A helical minibinder against a nuclear transport factor 2 family protein

The binder covers a largely nonpolar surface on a nuclear transport factor 2 family protein from Alphaproteobacteria. The site takes in an alanine-rich helix, the loop before it and the C-terminal helix, with charged side chains along one side.

Target sequence: MRTPELAFIEHECLRLQALYCHTADRGDVEGFVGLFAPTASITVPEHPSFTGHDAIRASIQALAASGVTFRHITTNGLIEATSADAARGSCYLVVFNSTAPADGDGWRPMSLPSTVGQYDDTFVRTPQGWRFQSRVLTRVFRRLDDPILAAARGAQQ

Starting binder, 91 residues: MSREERRERRRERRRERRREAQDRFVEAMRELLAIYREDILAIEDRERRLDSFIYINYGPARKAFPEDGDYSEETKEFLEELEEFLEEVME

Predicted complex (target, then binder):
Amino acid sequence: MRTPELAFIEHECLRLQALYCHTADRGDVEGFVGLFAPTASITVPEHPSFTGHDAIRASIQALAASGVTFRHITTNGLIEATSADAARGSCYLVVFNSTAPADGDGWRPMSLPSTVGQYDDTFVRTPQGWRFQSRVLTRVFRRLDDPILAAARGAQQ
Amino acid sequence: MSREERRERRRERRRERRREAQDRFVEAMRELLAIYREDILAIEDRERRLDSFIYINYGPARKAFPEDGDYSEETKEFLEELEEFLEEVME
Repeated sequence: MRTPELAFIEHECLRLQALYCHTADRGDVEGFVGLFAPTASITVPEHPSFTGHDAIRASIQALAASGVTFRHITTNGLIEATSADAARGSCYLVVFNSTAPADGDGWRPMSLPSTVGQYDDTFVRTPQGWRFQSRVLTRVFRRLDDPILAAARGAQQ
Repeated sequence: MSREERRERRRERRRERRREAQDRFVEAMRELLAIYREDILAIEDRERRLDSFIYINYGPARKAFPEDGDYSEETKEFLEELEEFLEEVME
């Protein structure tokens, strides 16, 4: 049975999952960083984590300055409070991006998603409210036709 | 001011904004390289080391600067640095 306090925790953490996408796609660097506890991490397995505000800021600054248009789409969010001050959750992720400028009608070309997978999250209550403690991206589907990846792997020969 | 002069000034402003955006991206990417250089090089498995470098640095940079383009000298220098680091990653 959901109590009002459990419902509030779920609401706040689902809101963080949504705000991640909005702030990232808008290039709202300090809004994005502020979603995370000071010691929080963003991880893609097999890669070094972006740990702490400095690394998280650098990652979103690079995205915001890249000239690439993003849409992070998350759905199927689930949150489970593990204590009064901690929660975990998950959601599915689809990311579209485009390097092309908008055409005369304001459209960018549609492409295959760059990322399809899921986030697995933990959250912590801080004096300033609920924050991400960790976010792990598991990419479930991979583009086999990514020319940038092919070029980099060709260079390793 | 003539019609041709106004067109040329609009083109100049677009070029300048494009170069400013390039410079901001290069600054952000250099910061990521500085943060992660040692962590990437410490990965013993070459395939994982390359995948991490592509994910964090090389992929985003090459997506932003895909081919011969009208890039600033600072951007060209950065792309050369990136290719040099790629060689180090692959050692």

The binder's first helix lies along target residues A55 to S66 and reaches loop residues P48 and F50. Its second helix meets the same loop and the target's I148, L149, A152 and R153. All structures here are computed, and every effect on binding is a judgement from a model's assessment of the interface, not a measurement. Each variant makes replacements in the working design, the best binder so far.

1. L50R underperforms the starting design in silico and is dropped. Binder L50 only grazes target R153 and Q156. With arginine, the model cannot place the binder reliably, so there are no new contacts to interpret. Repulsion from R153 is one possible contributor.

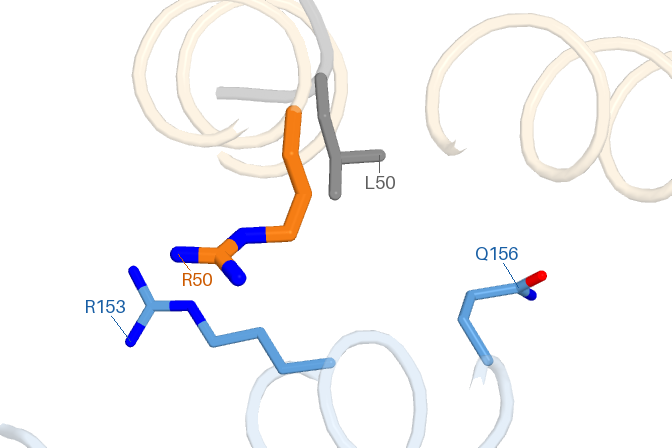
L50R near target R153 and Q156, with the old side chain gray, the new one orange and target residues blue. These views use one predicted model apiece and draw its polar contacts as dashes; some don't hold up in repeat predictions, and the text doesn't count them.

2. P60L has a large positive predicted effect and enters the working design. Proline makes no lasting target contact, whereas leucine rests against target A62, L63 and S66. Two benefits plausibly combine: leucine covers nonpolar surface on the target helix, and it supplies the backbone NH that proline lacks, allowing regular hydrogen bonding within the binder's second helix.

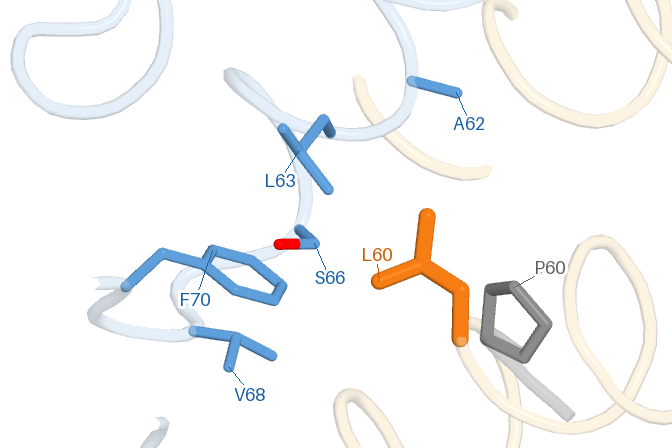
P60L with target A62, L63, S66, V68 and F70.

3. With L32A, the modelled interface deteriorates, so leucine stays. From the first helix, L32 reaches target F50, A58 and S59, while alanine holds no stable contact. The shorter side chain probably leaves a gap where the target's loop meets its helix.

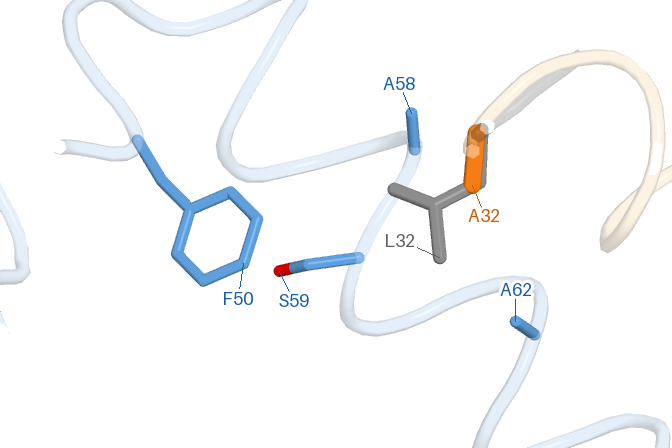
L32A with target F50, A58, S59 and A62.

4. L33R outperforms the working design in silico and is carried forward. Neither side chain at this first-helix position consistently touches the target, so direct contacts do not explain the gain. Elsewhere, binder D51 exchanges its salt bridge to target R153 for one to R139 and gains a hydrogen bond to H47, though this need not be the cause.

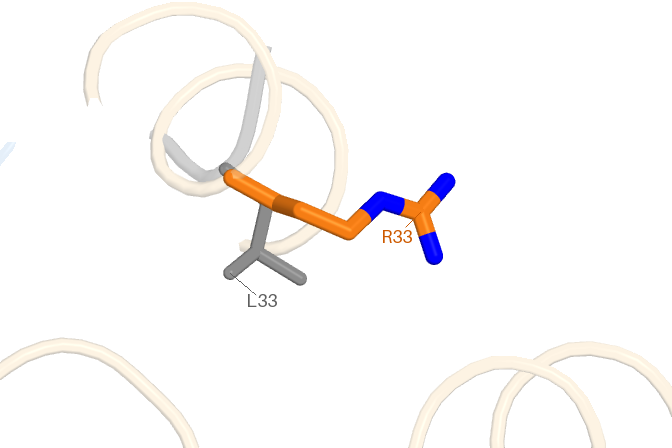
L33R, with no target residue close enough to be drawn.

5. The predicted effect of L50V is negative, and leucine is retained. L50 brushes target L149, A152 and R153, while valine has no persistent partner. Valine is shorter, and its branching near the backbone suits helices less well. Either property could account for the loss.

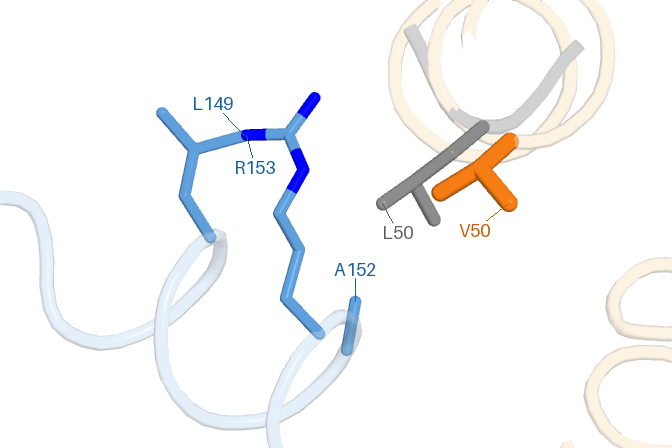
L50V with target L149, A152 and R153.

6. Y58R and A64L together underperform in silico, and neither is kept. Binder Y58 lies against target I148 and A152, whereas the arginine meets L63 instead. Binder A64 sits against target S66, which the leucine only skims. The whole binder shifts, and this variant cannot show which replacement is responsible.

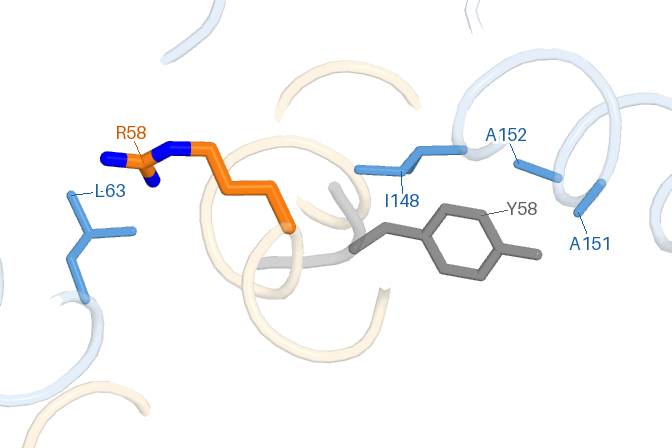
Y58R with target L63, I148, A151 and A152.

7. With F25A and Y36T, the modelled interface improves, and both join the working design. Of the target contacts made by F25 (A62, A65 and S66), alanine keeps A65. Threonine keeps Y36's contact with target F50 but gives up P48 and S49, including a hydrogen bond to the S49 backbone. Meanwhile binder M29, L32 and I35 gain contacts with target S66, A62 and F50, respectively. Removing the rings may let the first helix settle more snugly, but neither replacement can be credited alone.

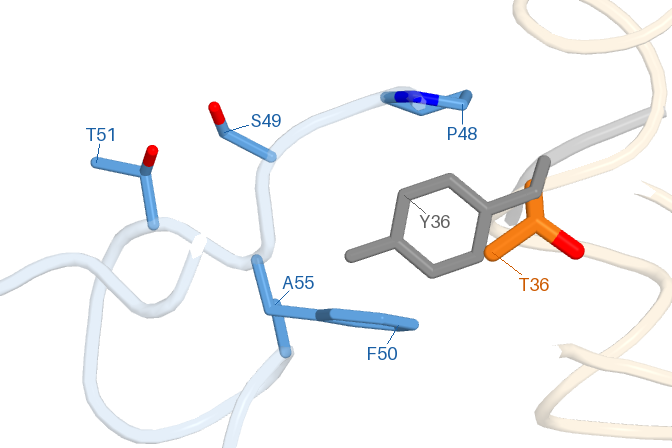
Y36T with target P48, S49, F50, T51 and A55.

8. L50Q underperforms in silico and is set aside. L50 now leans against target R153, which glutamine scarcely reaches. Since arginine, valine and glutamine all fall short, the position seems to favor leucine's combination of length and nonpolarity, which could suit the hydrocarbon stem of R153.

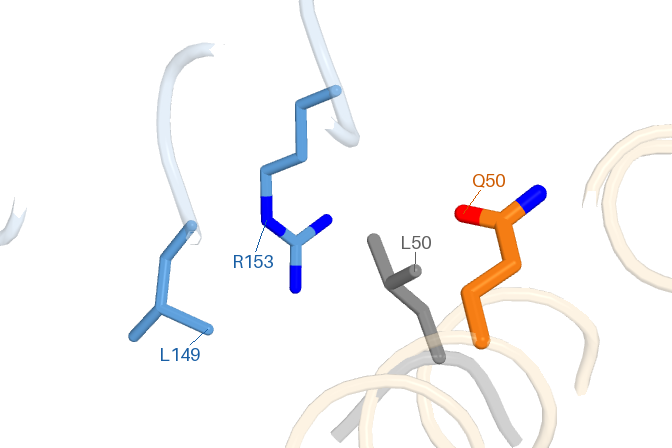
L50Q with target L149 and R153.

9. A64L alone has a negative predicted effect, so alanine remains. Both residues contact target S66, but with leucine, binder A25, M29 and L32 lose contacts along the target helix. The extra bulk may wedge the binder's first helix away. It could also have contributed to the result of variant 6, although that does not clear Y58R.

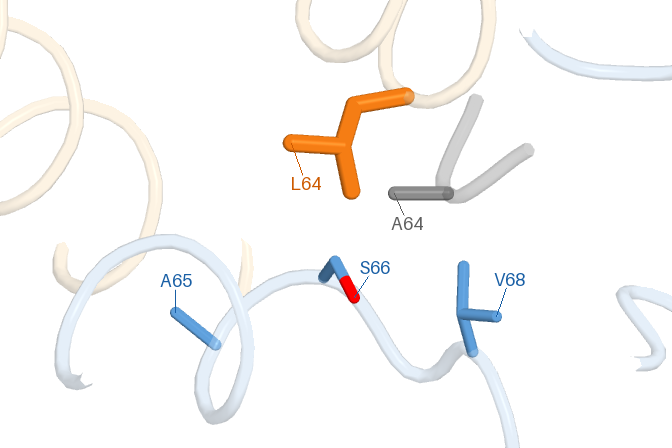
A64L with target A65, S66 and V68.

10. R48L with I54T leaves the modelled interface about level, and the pair is not adopted. Leucine stays against target E46 but cannot form arginine's salt bridge. Threonine only brushes target I148, L149 and A152, where isoleucine sits firmly on the latter two. Neither original interaction appears decisive, unless opposing effects cancel.

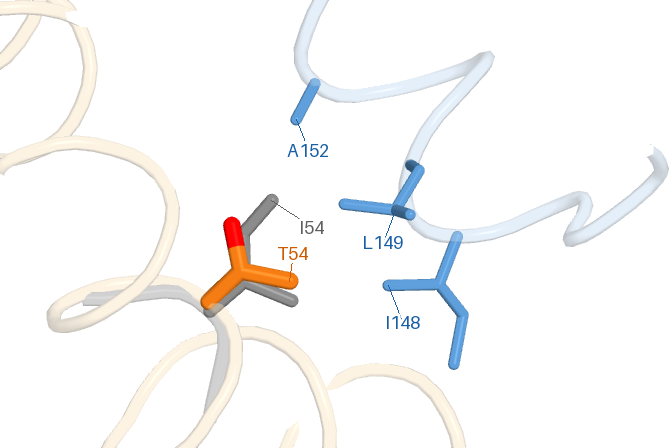
I54T with target I148, L149 and A152.

11. When I35L and D39Y are combined, the modelled interface deteriorates, and both are discarded. Binder I35 fits against target F50, A55 and A58, while leucine retains only light contact with the alanines. Tyrosine keeps D39's contact with target P48 and adds H47. Looser packing at position 35 or awkward bulk at 39 could be responsible.

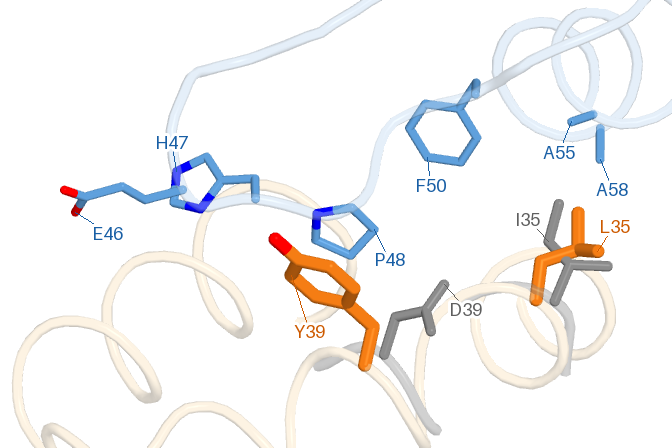
I35L and D39Y with target E46, H47, P48, F50, A55 and A58.

12. S52N underperforms in silico, leaving serine in place. Both residues touch target H47, and asparagine adds a hydrogen bond to its backbone. However, binder D51 loses its hydrogen bond to H47, and binder Y55 loses its packing there. The larger side chain seems to gain its bond at its neighbors' expense.

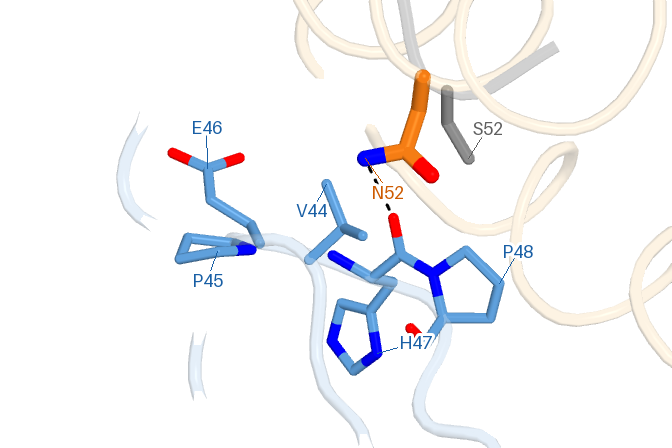
S52N with the target loop from V44 to P48.

13. The predicted effect of K63A is roughly neutral, and lysine stays. K63 hydrogen-bonds to target N97 and lies against N97 and T99, whereas alanine makes only glancing contact with S66, V68, T99 and I148. The lysine's bond may do little more than repay the cost of shedding water and ordering a flexible side chain.

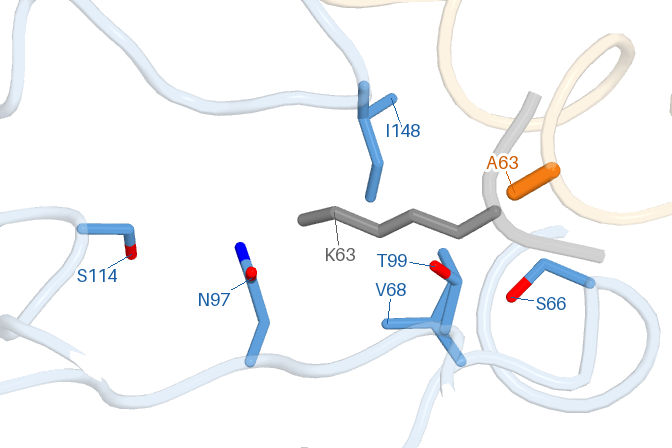
K63A with target S66, V68, N97, T99, S114 and I148.

14. Y58L roughly matches the working design in silico and is not carried forward. Leucine preserves tyrosine's contact with target A152 but loses I148. A medium-sized nonpolar side chain appears sufficient against this part of the C-terminal helix.

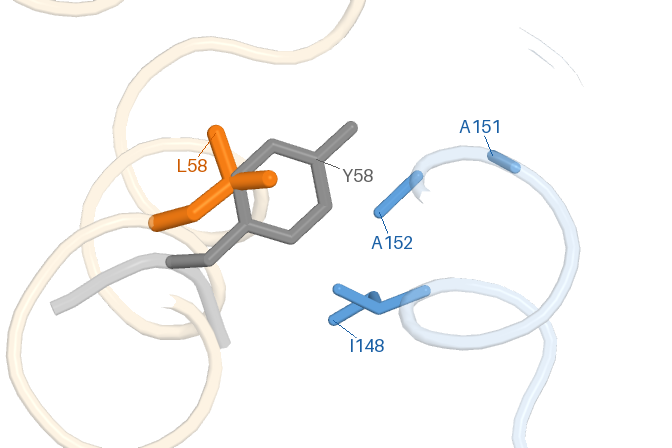
Y58L with target I148, A151 and A152.

15. L60P has a negative predicted effect, and leucine is kept. L60 now engages target A62, S66 and F70, while proline merely grazes S66. This reversal agrees with variant 2, though it still does not separate packing from helix stability.

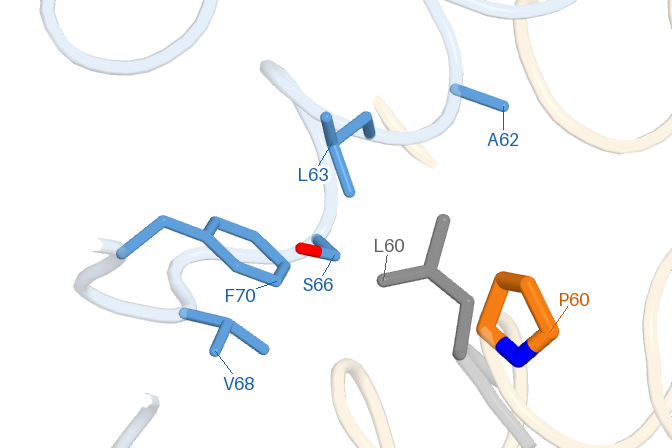
L60P with target A62, L63, S66, V68 and F70.

The best design overall is variant 7, which carries F25A, L33R, Y36T and P60L. It far outperforms the start in silico, and its interface is predicted with confidence.

Final sequence: MSREERRERRRERRRERRREAQDRAVEAMRELRAITREDILAIEDRERRLDSFIYINYGLARKAFPEDGDYSEETKEFLEELEEFLEEVME

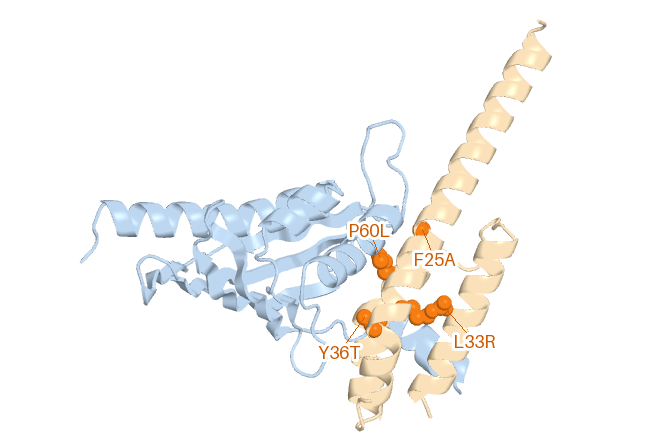
The final complex, with the target pale blue, the binder pale orange and side chains that differ from the start as orange spheres.

The predictions favor nonpolar side chains sized to fit this surface. Binder L32 covers the junction of target F50 and the adjacent helix, L60 meets that helix and F70, and L50 lies beside R153. Isoleucine at 35 is worth keeping, although it is tested only in a pair. Small residues are favored at binder positions 52 and 64, and jointly at 25 and 36. Arginine is preferred to leucine at 33, without a direct contact to explain it.

Binder positions 58 and 63 tolerate leucine and alanine, respectively, and 48 and 54 tolerate the pair tested. The predictions argue against proline at 60, trimming L32, putting arginine, valine or glutamine at 50, and adding bulk where S52 and A64 meet target H47 and S66.